# Recognizing a Mixed Surface on Ribosomal Protein uL5

A surface that mixes charged side chains, hydrophobic groups and exposed backbone poses a chemical problem: a partner must make up for the water it strips from each polar group it covers. This case concerned such a site on large ribosomal subunit protein uL5 from Natranaerobius thermophilus, paired with a 76-residue minibinder. Nothing was measured; all structures and binding outcomes were computed.

Target sequence: MARLLEHYRGEVKPKLKDEMGYKNIMEVPKLEKVVVNMGIGDAKDNPKILDNAVENLEQVTGQKPVVTKAKRSIANFKVRQGMPVGCKVTLRGERMYHFLDKLINVALPRVRDFKGVSPKAFDGRGNYSLGLKEQMVFPELEYDDIERVQGMDIIIATTAETDEEAKKLLERLGMPFSG

Starting binder: DILGPYADEIKAGAPFSDELLSALSEHFGEPKDLVEEVLDYVVVRAQAIDPDGLRPRLFANVVYNQLEFEFERLRQ

Here is the predicted structure of the unmutated complex.
Amino acid sequence: MARLLEHYRGEVKPKLKDEMGYKNIMEVPKLEKVVVNMGIGDAKDNPKILDNAVENLEQVTGQKPVVTKAKRSIANFKVRQGMPVGCKVTLRGERMYHFLDKLINVALPRVRDFKGVSPKAFDGRGNYSLGLKEQMVFPELEYDDIERVQGMDIIIATTAETDEEAKKLLERLGMPFSG
Amino acid sequence: DILGPYADEIKAGAPFSDELLSALSEHFGEPKDLVEEVLDYVVVRAQAIDPDGLRPRLFANVVYNQLEFEFERLRQ
Repeated sequence: MARLLEHYRGEVKPKLKDEMGYKNIMEVPKLEKVVVNMGIGDAKDNPKILDNAVENLEQVTGQKPVVTKAKRSIANFKVRQGMPVGCKVTLRGERMYHFLDKLINVALPRVRDFKGVSPKAFDGRGNYSLGLKEQMVFPELEYDDIERVQGMDIIIATTAETDEEAKKLLERLGMPFSG
Repeated sequence: DILGPYADEIKAGAPFSDELLSALSEHFGEPKDLVEEVLDYVVVRAQAIDPDGLRPRLFANVVYNQLEFEFERLRQ
């Protein structure tokens, strides 16, 4: 069982119940899924970069990514509906907790001039997003594994009903919010 | 959160208002024509992440992060 999942069940969940005043343990917010995306600006023209990004994302998450496809045409980039634009993975369960543990405790500390993640990047319904500028912050990726520096989007969905509840959940899991 | 006031417009996609393009041009220090071109592409790319759709504010946050990355990359 993932360390962070054990931590959630044993310490975070009970503590949130008391701190936020939930009456029923089933009301305590939990993580639902984590979506990790790599947008590849020239995926159509450079399949090696796309293939490498897929490999990198699989190495980092332990789950095979899917290629994302444009839903409509973009004339200026000569991208038609159905052409590749990047890759993503949707993580749930233990793989989600393994990834978040690594993100929080390994990758984020390796970000250059790291000052915390934004406390304002919630959507009003307890979901959160952050961007990473370099995939190399993850230790699974070595210099030779990377064809090109690529940014990553990390989207964290929770069962929280408010941003305040979601922020407290993420704080208790170790998320290093700024300010 | 420069994109917050424009979140619904961004999620809806092109065409984008002159107000949005001007704000982004000023913020990133890039010509409006380039901003329009990159924004359109980034929005389409972000729409592919979740078929059921991200709520506008989350979508705009994702778009902002991708714009920041793309414009930093172009300056190298």

A script chose the mutations. Each mutant was built from, and compared with, the best design so far, called the incumbent.

## Helices 3 and 4 and the loop between them

The first mutant changed binder Arg45 to Gln and Asn61 to Leu. Arg45, in helix 3, had rested on target Gly39 and Val85, while Asn61, in helix 4, grazed target Ala121, Phe122 and Ser129. The pair was predicted to strengthen binding greatly, and became the incumbent. Gln45 added hydrogen bonds to the target backbone at Ile40 and Val85, and Leu61 settled against target Ala121 and Ser129. An amide suits exposed backbone and leucine offers nonpolar surface, so either could have helped.

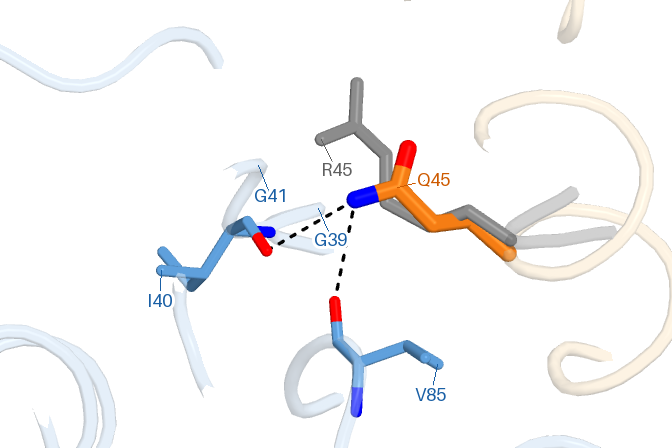
Arg45 to Gln near target Gly39, Ile40 and Val85, with the old side chain gray, the new one orange and target residues blue. Dashes in these pictures mark polar contacts in a single prediction; the text follows the consensus of the predictions, so the two can differ.

Binder Arg55 to Ser replaced a loop residue lying against the like-charged target Arg125. Modelled binding held steady, and the incumbent stayed. Ser55 hydrogen-bonded to target Asp123, but lost packing may have offset the relief from repulsion.

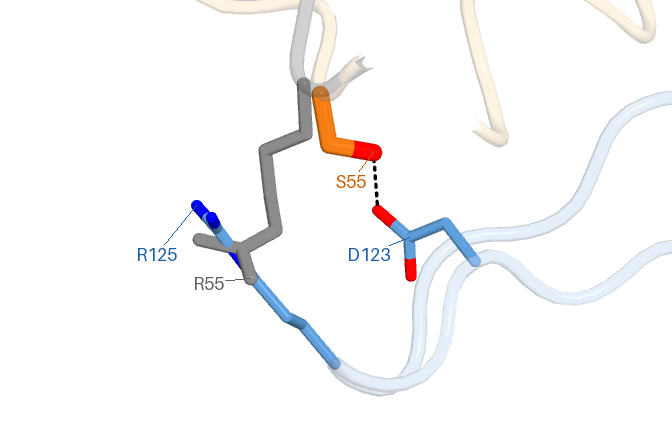
Arg55 to Ser beside target Asp123 and Arg125.

Binder Asp40 to Lys came with Val44 to Tyr. Asp40 had formed a salt bridge with target Arg72, and Val44 had nestled among target Ala70, Arg72 and Ile74. As modelled, the combination appeared to impair binding. Lys40 found no lasting partner, while Tyr44 reached target Lys71 but left Arg72 and Ile74. Charge reversal beside an arginine and excess bulk were both plausible causes.

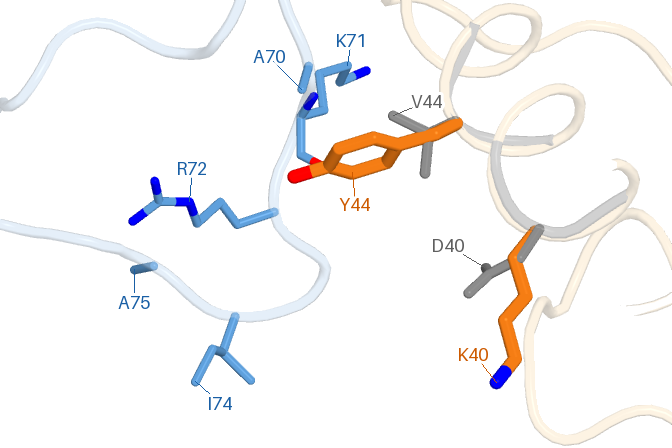
Asp40 to Lys and Val44 to Tyr near target Lys71, Arg72 and Ile74.

Binder Leu54 to Glu altered a loop residue that only brushed target Ile155. It was predicted to weaken binding. Glu54 made no stable contact, and helix 3 lost hydrogen bonds to target Ile40 and Lys71, suggesting an indirect effect on its seating.

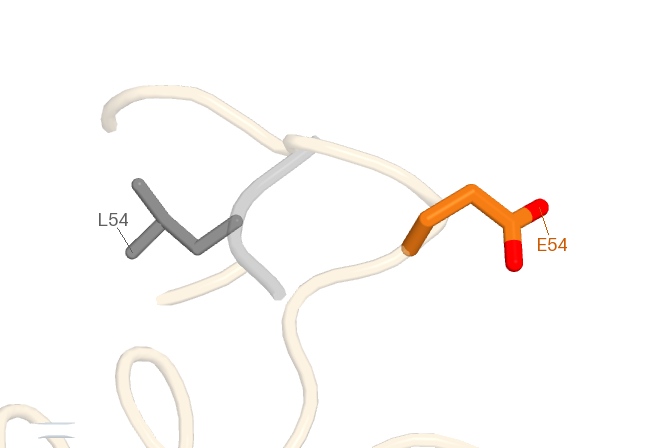
Leu54 to Glu, with the old binder laid onto the new pose and no target residue near enough to draw.

Binder Ala48 to Tyr and Gln66 to Arg replaced, respectively, a contact with target Thr68 and a hydrogen bond to target Asp153. Predicted binding was far looser. No reliable bound arrangement emerged, so contacts could not show which mutation was responsible.

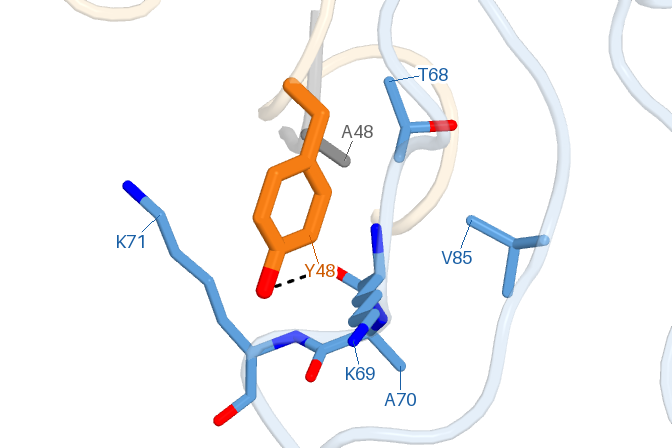
Ala48 to Tyr, with target Thr68, Lys69 and Lys71.

Binder Ala48 to Asp was paired with Glu70 to Phe. Ala48 had touched target Thr68, and Glu70 had hydrogen-bonded to the backbone of target Gly41. In the model, binding appeared impaired. Asp48 gained a salt bridge to target Lys71 and a bond to the Lys69 backbone, but Phe70 had no steady partner. Lost hydrogen bonds at binder positions 45, 47, 49 and 70 may have outweighed the gains.

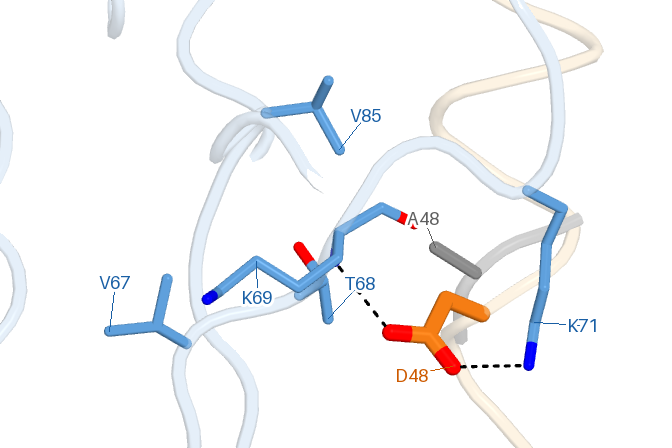
Ala48 to Asp beside target Thr68, Lys69 and Lys71.

## The target's basic side chains

Binder Pro51 to Asp changed a loop residue that skimmed target Lys71 and Lys88. It was predicted to strengthen binding and was carried forward. Asp51 formed a salt bridge with Lys88, which probably turned mere proximity into useful attraction.

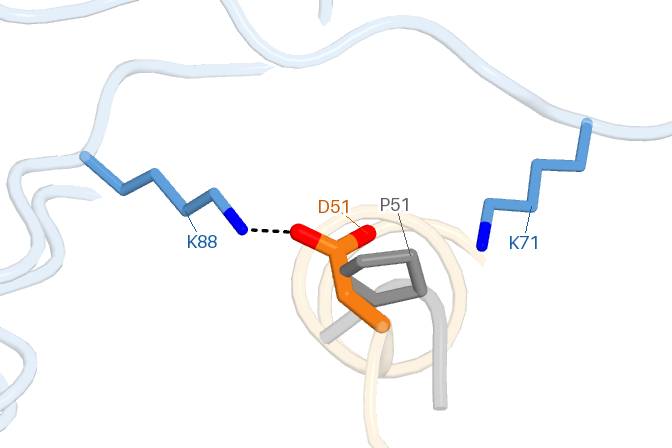
Pro51 to Asp near target Lys71 and Lys88.

Binder Val43 to Asp changed a helix 3 residue that skimmed target Arg72. Computed binding loosened, although Asp43 formed a salt bridge with that arginine. Binder Asp40 already served Arg72, so another acid may have added too little to repay aspartate's poor fit in helices.

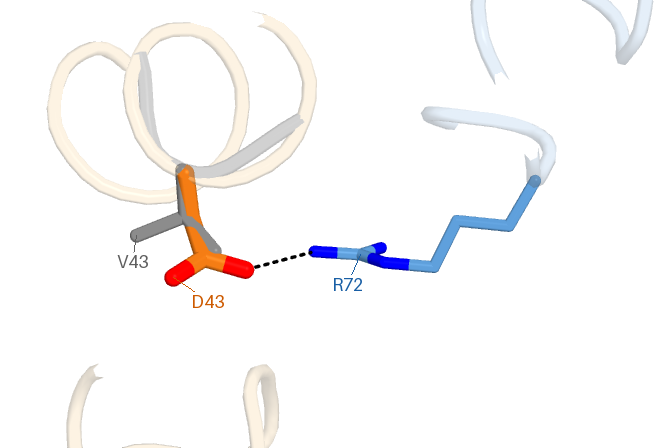
Val43 to Asp beside target Arg72.

Binder Leu54 to Phe accompanied Arg55 to Ser. Leu54 now had no persistent contact, and Arg55 still lay against target Arg125. Modelled binding appeared unaffected, and neither mutation was kept. Phe54 reached target Ile155 and Ser55 bonded to Asp123, gains perhaps cancelled as binder Leu58 left target Asn127 and Ser129.

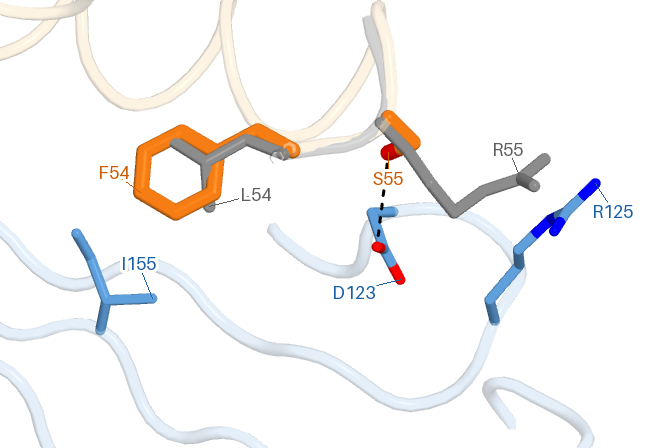
Leu54 to Phe and Arg55 to Ser with target Asp123, Arg125 and Ile155.

## Around the end of helix 3

Binder Gln45 to Tyr came with Asn65 to Ser. Gln45 had bonded to the target backbone at Ile40 and Val85, and Asn65 to target Ser129 and Asp153. The pair was predicted to weaken binding severely. Tyr45 bonded instead to target Asn37 and Gly39, while Ser65 retained only Asp153. Either the bulky ring or the shortened reach could have spoiled the polar fit.

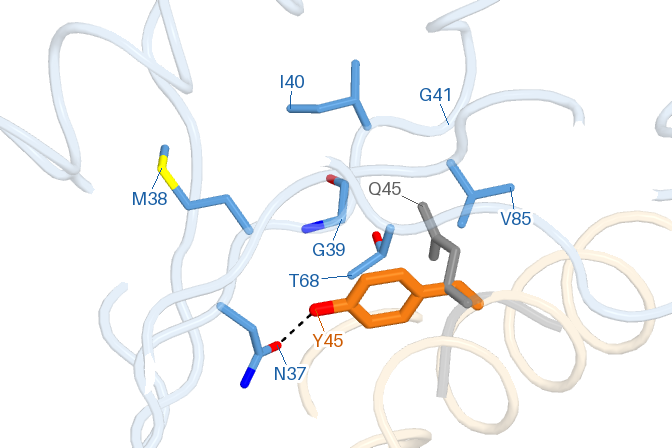
Gln45 to Tyr among target Asn37, Met38, Gly39 and Val85.

Binder Gln45 to Arg and Asp51 to Pro restored starting residues where the incumbent bonded to the target's backbone and Lys88. Predicted binding became far looser. Arg45 kept the packing without the hydrogen bonds, and Pro51 could form no salt bridge. Since position 51 alone had made a smaller difference, Gln45 probably mattered too.

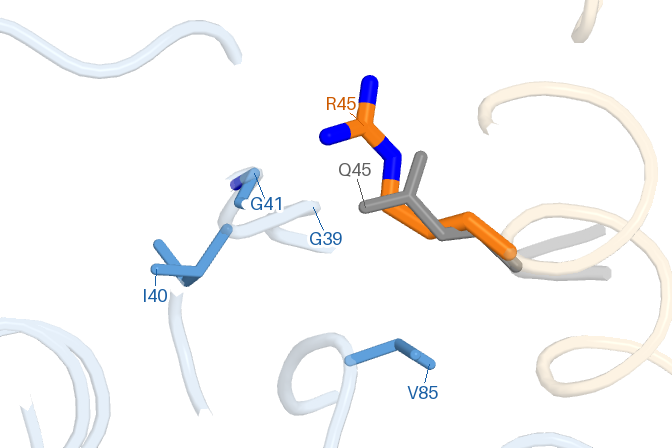
Gln45 to Arg near target Gly39, Ile40 and Val85.

Binder Ala46 to Val was combined with Arg55 to Ser. Ala46 had no regular target contact, while Arg55 adjoined target Arg125. The modelled pair appeared to enhance binding slightly, and became the incumbent. Ser55 again bonded to target Asp123, Val46 stayed out of steady contact, and binder Ile49 gained target Thr68. Ser55 alone had been neutral earlier, and the contacts did not clearly explain the gain.

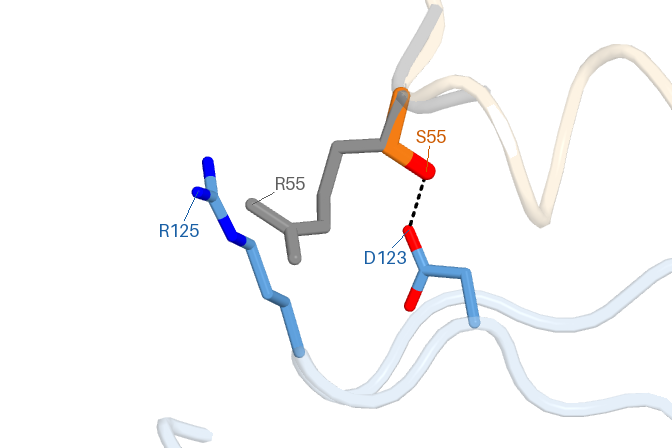
Arg55 to Ser with target Asp123 and Arg125.

Binder Ala48 to His enlarged the side chain resting on target Thr68. It was predicted to weaken binding. His48 added contacts with target Lys71 and the Lys69 backbone, but binder Gln47 lost its bond to Lys71, and binder Ile49 left target Thr68 and Lys88. Bulk here probably displaced neighbours, consistent with the Tyr48 and Asp48 mutants.

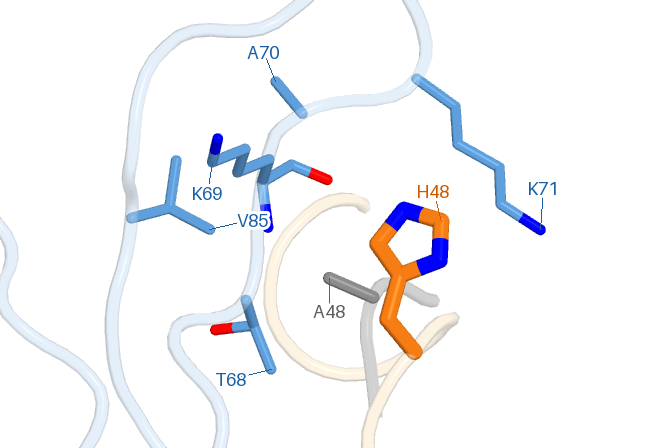
Ala48 to His beside target Thr68, Lys69 and Lys71.

## The contact faces of helices 4 and 3

Binder Glu70 to Tyr replaced the side chain bonded to the backbone of target Gly41. Computed binding loosened. Tyr70, like Phe70 earlier, found no stable partner, and binder Arg73 lost its salt bridge to target Asp42. The carboxylate seemed to secure this polar patch in a way neither ring could.

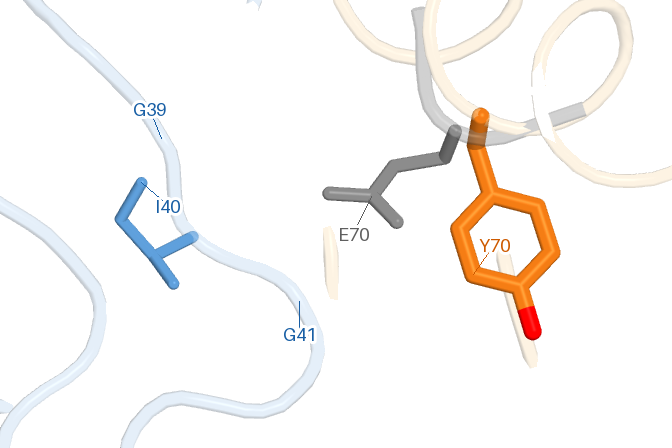
Glu70 to Tyr near target Gly39, Ile40 and Gly41.

Binder Phe69 to Glu removed a ring spread across target Gly131, Leu132, Lys133, Gly151 and Met152. As modelled, it appeared to impair binding. Glu69 hydrogen-bonded to target Gln150 and Gly151 but covered much less of the patch. Glycines leave backbone open to a flat ring, and the new bonds probably could not replace that packing.

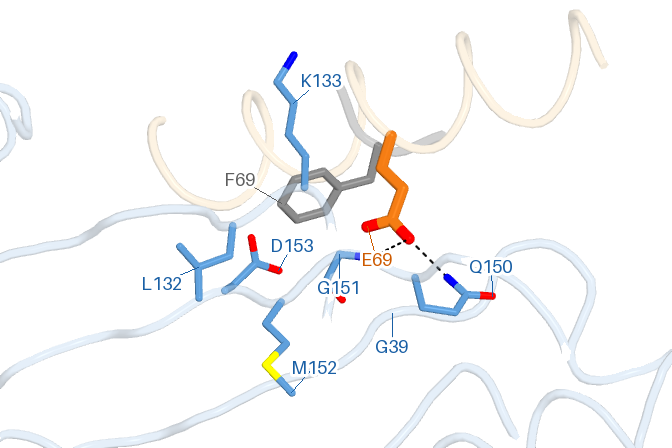
Phe69 to Glu among target Leu132, Lys133, Gln150 and Gly151.

Binder Asp40 to Glu came with Ile49 to Phe. Asp40 had paired with target Arg72, and Ile49 had touched target Asn37, Thr68 and Lys88. The mutations were predicted to weaken binding. Phe49 additionally reached target Val35 and Ile155, while Glu40 stayed against Ile74 but lost the salt bridge. The longer acid may have been misaligned, though neither mutation was tested alone.

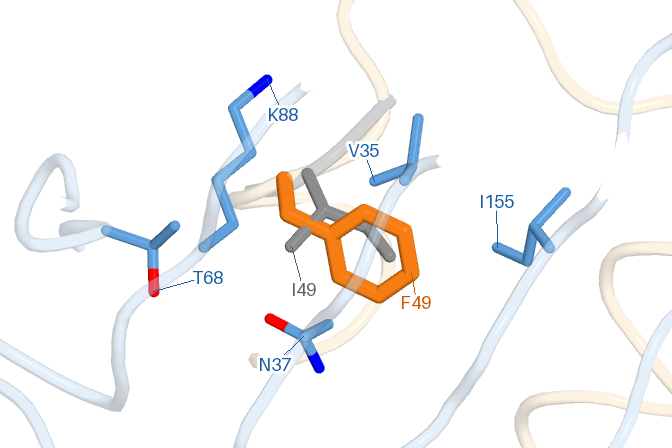
Ile49 to Phe among target Val35, Asn37, Thr68, Lys88 and Ile155.

## The interface as a whole

The best design carried Gln45, Val46, Asp51, Ser55 and Leu61. It was predicted to bind far better than the start, through a confidently modelled interface.

Final binder: DILGPYADEIKAGAPFSDELLSALSEHFGEPKDLVEEVLDYVVVQVQAIDDDGLSPRLFALVVYNQLEFEFERLRQ

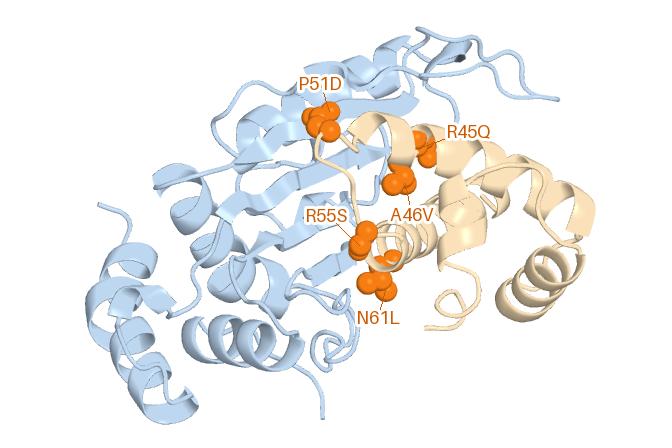
The final complex, with the target pale blue, the binder pale orange and side chains that differ from the start as orange spheres.

On binder helix 3, the predictions favored a short acid at 40 for target Arg72, compact nonpolar residues at 44, 48 and 49, and glutamine at 45 to meet exposed backbone. Binder Tyr41, never varied, supplied both packing and hydrogen bonds. In the binder loop, they favored an acid at 51 for target Lys88 and tolerated serine at 55. On helix 4, they favored leucine at 61, an amide at 65, an aromatic ring at 69 and a carboxylate at 70, although the preferences at 40, 44, 45, 49, 61 and 65 rested on paired mutations.

The predictions argued against enlarging binder Ala48, placing acids at 43, 54 or 69, and putting a ring at 70. New polar contacts seldom paid when established ones were lost.